Mutating a helical minibinder against a Parabacteroides RelE/ParE toxin

The binder covered a mostly helical surface of its target, a type II toxin-antitoxin system RelE/ParE family toxin from Parabacteroides. This surface mixed hydrophobic and charged side chains and extended onto the toxin's N-terminal strand. The 66-residue binder lay against it with two helices.

Target sequence: MVTHLDWSAKARRNLNQIFVYYKKKSGQAAVRLFNKILDEAETLLIFPEAGKIEPLGEDMQICYRSLVIEKHFKLIYYSKNDAIRIVAIWDCRRNPSSFKQFVGK

Starting binder sequence: RKMSREEVRKFVRRQFKRREELFRSLVGELGDDPDNEEEREEFKKYFPAMLDRLEEKFIRLFEERQ

Predicted starting complex, target first:
Amino acid sequence: MVTHLDWSAKARRNLNQIFVYYKKKSGQAAVRLFNKILDEAETLLIFPEAGKIEPLGEDMQICYRSLVIEKHFKLIYYSKNDAIRIVAIWDCRRNPSSFKQFVGK
Amino acid sequence: RKMSREEVRKFVRRQFKRREELFRSLVGELGDDPDNEEEREEFKKYFPAMLDRLEEKFIRLFEERQ
């Protein structure tokens, strides 16, 4: 059984950047989005394969999956032992060619 | 084997504690930064209802899996 989410340093920086951006609109909007991201991520503890295999990473060594959140964010993750490793939150409006560099580091 | 409602509650409380720790790291709660007071209050104002909602969500999800 998967027991927890393991947020990478990059994923934490992505959350922070998103939070700060939305806080400029309103603190309420930032908190609502934070809770929405966590709600979606926590579903993975029950359904680890809910995210589609990420096509932009299919030739990488790790099988990355993604969930779309709020139309244009992708939560990028893979299963590791008893955890879901969340490696990044990708903005789908970015150039797809930068995906591997963004996720792989 | 099905999880009891008490086991689900313990699981949910652990996940909520982890979410709270992550949120605190984002808003610098350890330093009590006044620029983030509104965000801390917004996050805390739904604590009881949020735990109930998460419990019901996870009970449903565990039933769907099994």

The target's L15, F19, V31, F34 and L38 formed a hydrophobic patch, followed along the chain by N35, the acidic D39 and E42, and the nonpolar L45, I46 and F47 in and around the helix's end. All structures and binding effects described here came from prediction, and none was measured. Each step mutated the working design, meaning the best one up to that point, and was compared with it.

Step 1. R19->T in the binder's first helix and K57->E in its second were predicted to be strongly deleterious. The binder's R19 had rested on the target's F34 and L38, hydrogen-bonded to N35 and formed salt bridges with D39 and E42. Its K57 had hydrogen-bonded to the target's T43 and D39 backbone. The variant could not be placed reliably, so its contacts were unknown. Removing positive charge and adding negative charge opposite an acidic surface was a plausible cause, and both mutations were dropped.

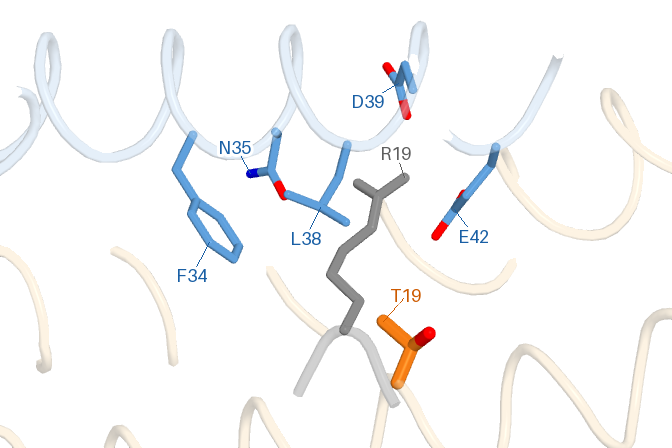
R19->T near the target's F34, N35, L38, D39 and E42, with the variant laid onto the earlier pose, the old side chain gray, the new one orange and target residues blue. The close-ups each come from a single predicted structure, whose polar contacts are dashed; the discussion ignores those that don't recur across predictions.

Step 2. With F11->I and F23->W, both in the first helix, the modelled interaction got weaker. The binder's F11 had covered the target's M1, T3 and L45, whereas isoleucine only grazed L45. Its F23 had nestled against the target's F19, V31 and F34, but tryptophan merely brushed F34. Being hydrophobic was apparently not enough, and shape seemed to matter at one or both sites. Neither mutation was kept.

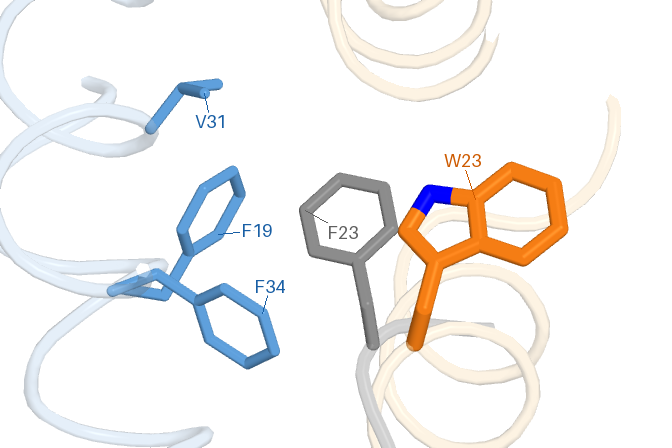
F23->W beside the target's F19, V31 and F34.

Step 3. The combination of V27->A, N36->Q and E39->A was predicted to be neutral. Binder position 27 had no lasting contact either way, and glutamine at 36 lost asparagine's hydrogen bond to the target's K23. The binder's E39 had lain across the target's F19, K23, G27 and V31, while alanine reached only F19. New contacts from the binder's L26 and D35 may have compensated. The working design stayed as it was.

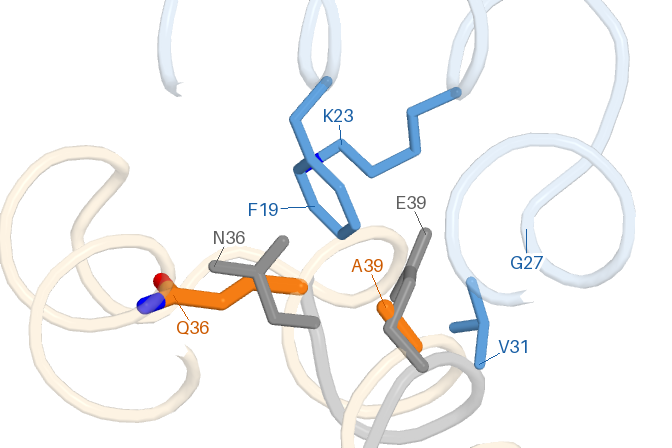
E39->A and N36->Q with the target's F19, K23, G27 and V31.

Step 4. Y46->Q and M50->A, a turn apart on the second helix, were predicted to improve binding. The binder's tyrosine had made no steady contact, but glutamine leaned on the target's V31 and hydrogen-bonded to N35. A flexible chain with an amide tip plausibly suited this border between nonpolar and polar surface. Binder position 50 only skimmed the target's N35 before and after. The gain belonged to the pair, and both entered the working design despite some lost contacts farther along the helix.

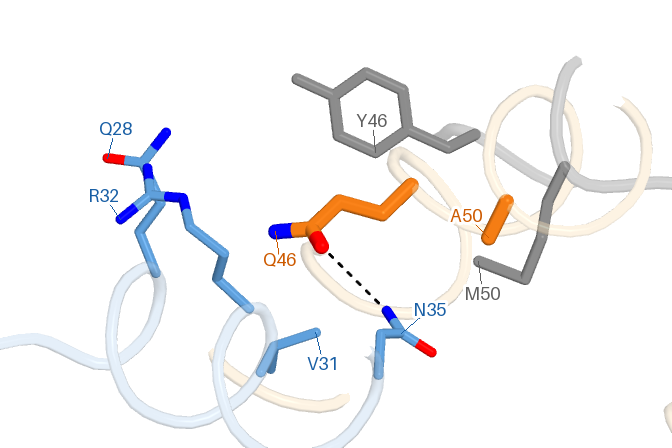
Y46->Q and M50->A facing the target's Q28, V31, R32 and N35.

Step 5. Together, V12->A, E64->L and R65->K were predicted to stabilize the complex. Binder positions 12 and 64 had no persistent target contact in either form. At 65, arginine had been only just reaching the target's I46, while lysine hydrogen-bonded to that residue's backbone and lay against F47. Backbone carbonyls near a helix end are natural partners for a lysine. The binder's K57 and L61 also recovered contacts with the target's D39 backbone and T43, respectively. All three mutations were carried forward, their separate shares unknown.

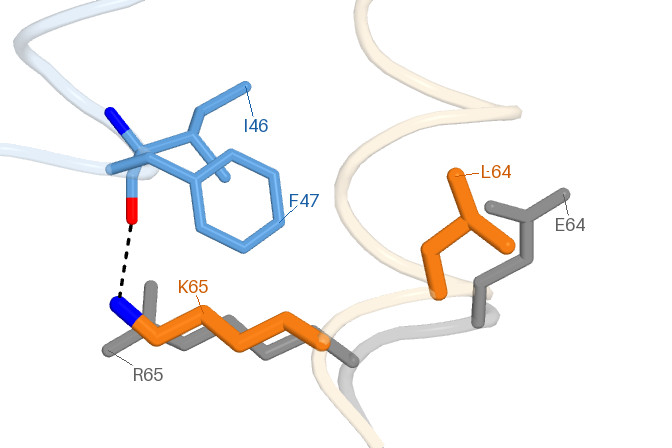
R65->K and E64->L near the target's I46 and F47.

Step 6. F16->M, alone in the first helix, was predicted to be beneficial. Neither side chain made steady contact with the target, so the contacts did not explain the result. Methionine may have fitted better within the binder itself. It joined the working design.

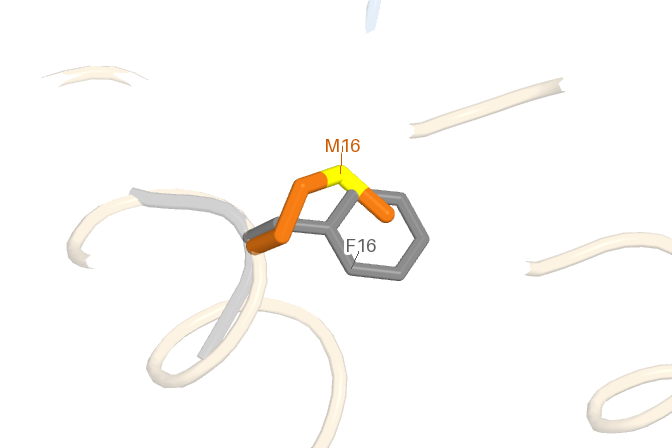
F16->M, with no target residue close enough to be drawn.

Step 7. The modelled interaction got much weaker with A50->S and R53->H in the second helix. Serine lost alanine's faint touch on the target's N35, and histidine replaced arginine's salt bridge to the target's D39 with a hydrogen bond. Contacts also shifted around the binder's E39, E42 and F43. Serine favors helices less than alanine does, and histidine is usually uncharged, so either could have contributed. The pair was discarded.

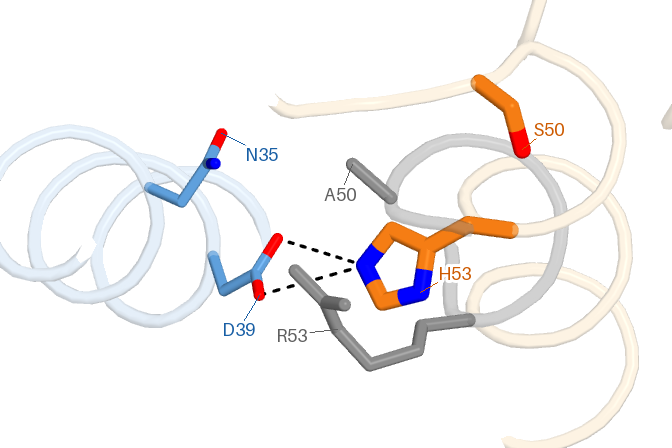
R53->H and A50->S opposite the target's N35 and D39.

Step 8. R19->K combined with E39->K was predicted to impair binding severely. Lysine at binder position 19 kept the charge but touched only the target's L38, losing F34, the hydrogen bond to N35 and the salt bridges to D39 and E42. Arginine's broad guanidinium group can serve several partners at once, which lysine seemed unable to do here. Lysine at 39 retained only the target's F19 and G27, and the binder's L22 and F23 lost hydrophobic contacts too. Neither mutation was retained.

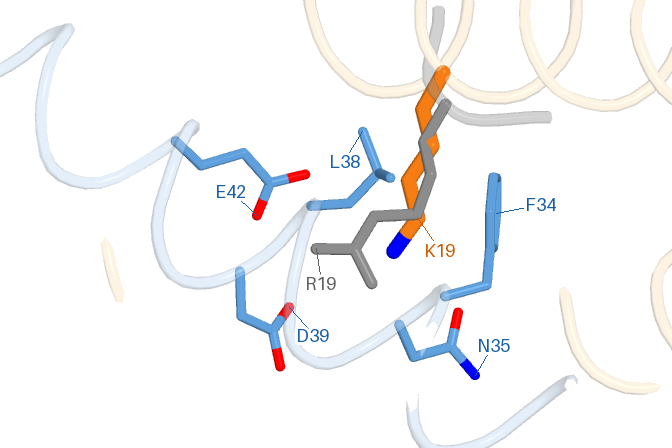
R19->K among the target's F34, N35, L38, D39 and E42.

Step 9. K57->R in the second helix left predicted binding essentially unchanged. The binder's lysine had hydrogen-bonded to the backbone of the target's D39. Arginine instead formed a salt bridge with the target's E40 and a hydrogen bond with T43. Either basic residue seemed to suit this acidic stretch, and lysine stayed.

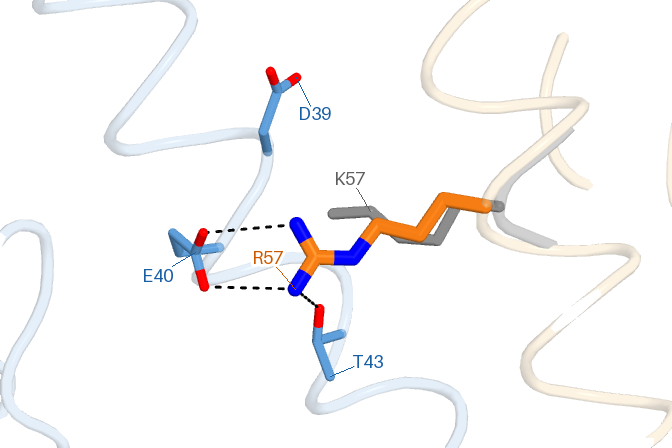
K57->R with the target's D39, E40 and T43.

Step 10. E29->S, late in the first helix, was predicted to be neutral. The binder's glutamate had no stable partner on the target, while serine hydrogen-bonded to the target's N16. An exposed hydrogen bond competes with water, which may be why it brought no advantage. The mutation was not adopted.

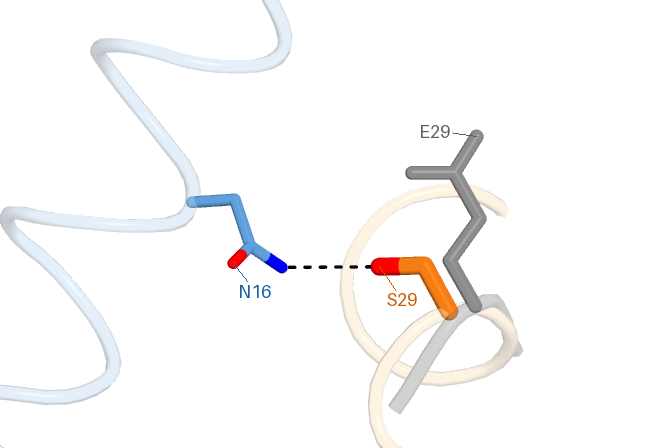
E29->S next to the target's N16.

Step 11. R53->H on its own was predicted neither to stabilize nor to destabilize the complex. The salt bridge to the target's D39 again became a hydrogen bond, but this time the binder's K57 took up a salt bridge with D39. That pointed to A50->S, alone or in combination with the histidine, as the source of the large loss in step 7. The working design kept arginine.

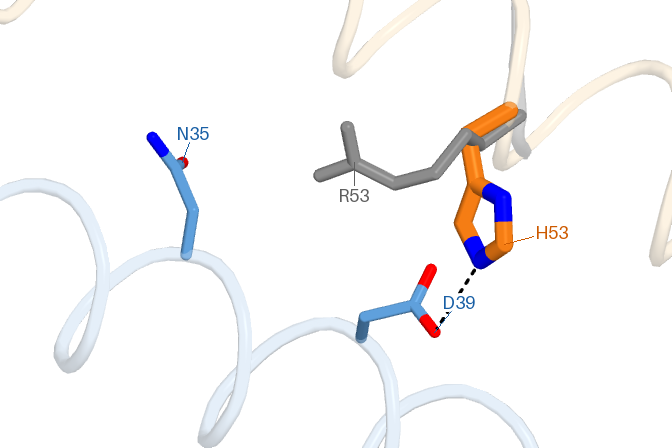
R53->H near the target's N35 and D39.

Step 12. R18->F and F23->I in the first helix were predicted to destabilize the complex. The binder's R18 had lain along the target's H4, which phenylalanine hardly reached. Isoleucine at 23 held on to the target's F34 but lost F19 and V31, and the binder's R19 lost its contact with F34. A shorter, branched side chain probably could not span the patch as the ring had, though position 18 may have shared the cost. Both were left behind.

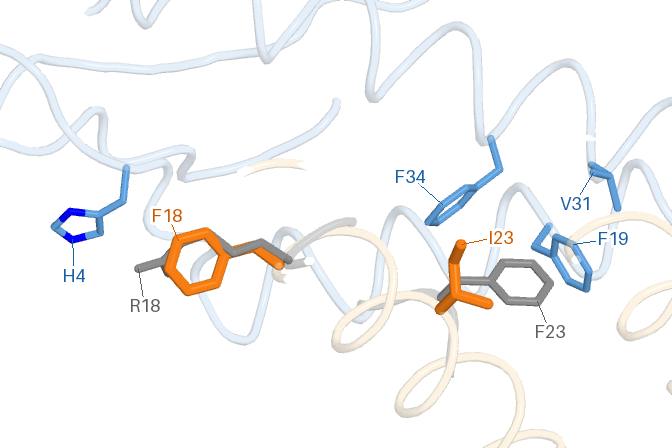
F23->I and R18->F with the target's H4, F19, V31 and F34.

Step 13. E42->N and Q46->V, neighbors on the second helix, were predicted to be highly deleterious. The binder's E42 had sat against the target's Q28 and V31, but asparagine made only glancing contact there and with G27. Valine at 46 scarcely met the target's V31 and N35, and had no polar group to preserve glutamine's hydrogen bond. Shortening both side chains likely loosened this part of the helix from the target. The working design took neither.

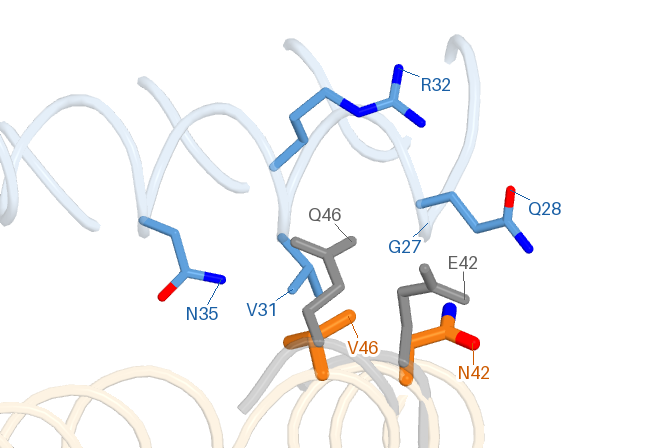
Q46->V and E42->N beside the target's G27, Q28, V31, R32 and N35.

Step 14. With D33->P, E39->L and Q46->T, the modelled interaction held about steady. Binder position 33, in the connecting loop, had no lasting target contact in either form. Leucine at 39 kept the target's F19, K23 and G27, losing only V31. Threonine at 46 also gave up V31 but still hydrogen-bonded to the target's N35. Since threonine is about the size of valine, the contrast with step 13 suggested that a polar group mattered more than length there, although the accompanying mutations differed. None was carried forward.

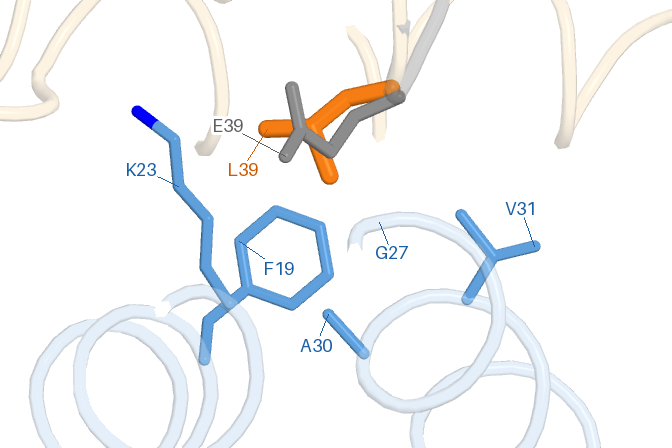
E39->L against the target's F19, K23, G27, A30 and V31.

Step 15. E29->S, D35->E and F62->M together made no appreciable difference to predicted binding. This time the binder's S29 found no steady partner. Lengthening its D35 to glutamate turned a passing contact with the target's K23 into a salt bridge, perhaps too exposed to be worth much. Methionine at 62 rested on the target's I46 as phenylalanine had. The working design was unchanged.

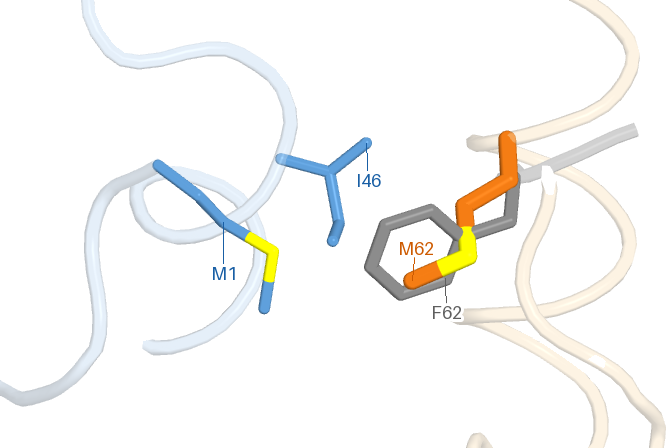
F62->M with the target's M1 and I46.

Step 16. S25->A in the first helix was predicted to be neutral. It removed the binder's hydrogen bond to the target's R12, and the binder's L26 lost contact with the target's L15. The bond seemed dispensable, or alanine's preference for helices offset the losses. Serine remained.

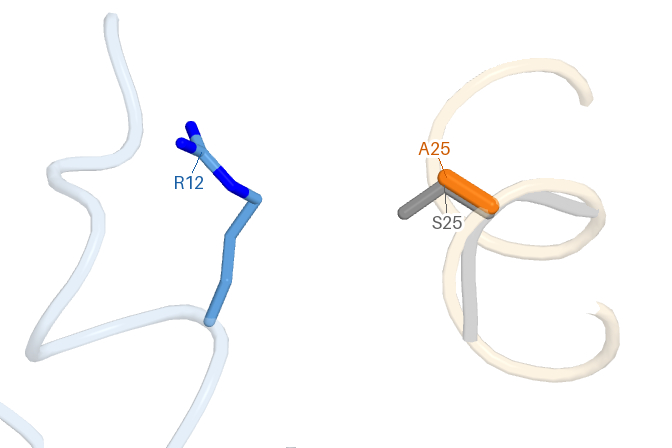
S25->A near the target's R12.

Step 17. E42->D with F62->M, both in the second helix, was predicted neither to improve nor to impair binding. The shorter aspartate still touched the target's V31 but no longer Q28, and the binder's Q46 slipped off V31. Methionine again covered the target's I46, suggesting that binder position 62 did not need an aromatic ring. The pair was not taken up.

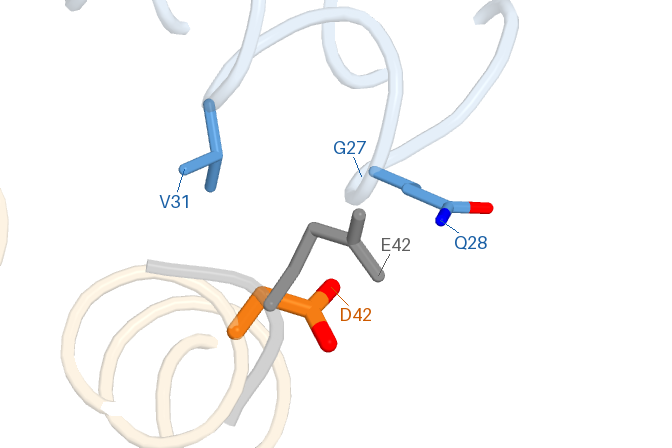
E42->D opposite the target's G27, Q28 and V31.

Step 18. F23->L together with E42->D was predicted to destabilize the complex greatly. Leucine at binder position 23 retained the target's F19 and F34 but lost V31. Aspartate at 42 contacted the target's Q28 and V31 and added a hydrogen bond to the Q28 backbone. Because E42->D had been tolerated in step 17, suspicion fell on the loss of the phenylalanine, or on the two changes combined, although the modest shift in contacts did not explain so large an effect. Both were rejected.

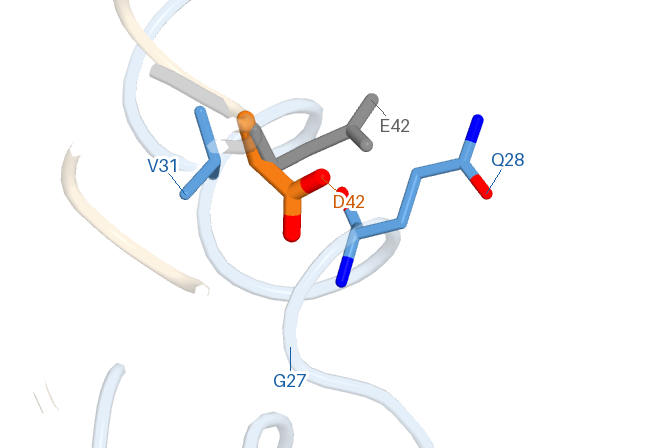
E42->D shown with the target's G27, Q28 and V31.

The best design overall was the one reached in step 6, carrying V12->A, F16->M, Y46->Q, M50->A, E64->L and R65->K. It was predicted to bind far better than the starting design, and its interface was modelled with confidence.

Final binder sequence: RKMSREEVRKFARRQMKRREELFRSLVGELGDDPDNEEEREEFKKQFPAALDRLEEKFIRLFELKQ

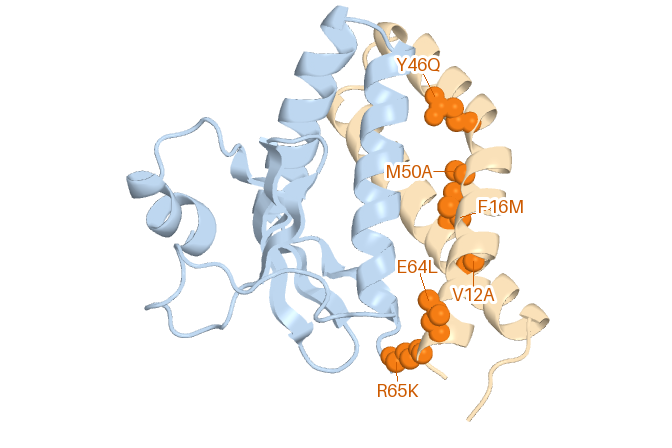
The whole final complex, with the target pale blue, the binder pale orange and the side chains that differ from the start as orange spheres.

On this target, the predictions favored a hydrophobic center flanked by well-placed polar groups. The binder's L22, F23, L26 and F43 covered the patch around the target's F34. Phenylalanine looked best at 23, since every variant with tryptophan, isoleucine or leucine there fared worse. Arginine was favored at binder position 19, where it joined that patch to the target's N35, D39 and E42. Both positions were only ever mutated alongside others, so these preferences remained inferences.

Elsewhere on the binder, the predictions favored a side chain at 46 that could hydrogen-bond to the target's N35, alanine at 50, an acidic residue at 42 and a basic one at 57. Toward the target's M1, L45, I46 and F47, the best design used nonpolar side chains at binder positions 11, 58, 61 and 62, with lysine at 65 reaching the backbone. Methionine was preferred to phenylalanine at 16, despite having no steady target contact.

Besides replacing the binder's R19 or F23, the changes to avoid, by these predictions, were serine at 50 alongside histidine at 53, asparagine at 42 with valine at 46, and probably negative charge facing the target's acidic stretch. Extra hydrogen bonds and salt bridges at the rim, from binder positions 29 and 35, brought no predicted gain.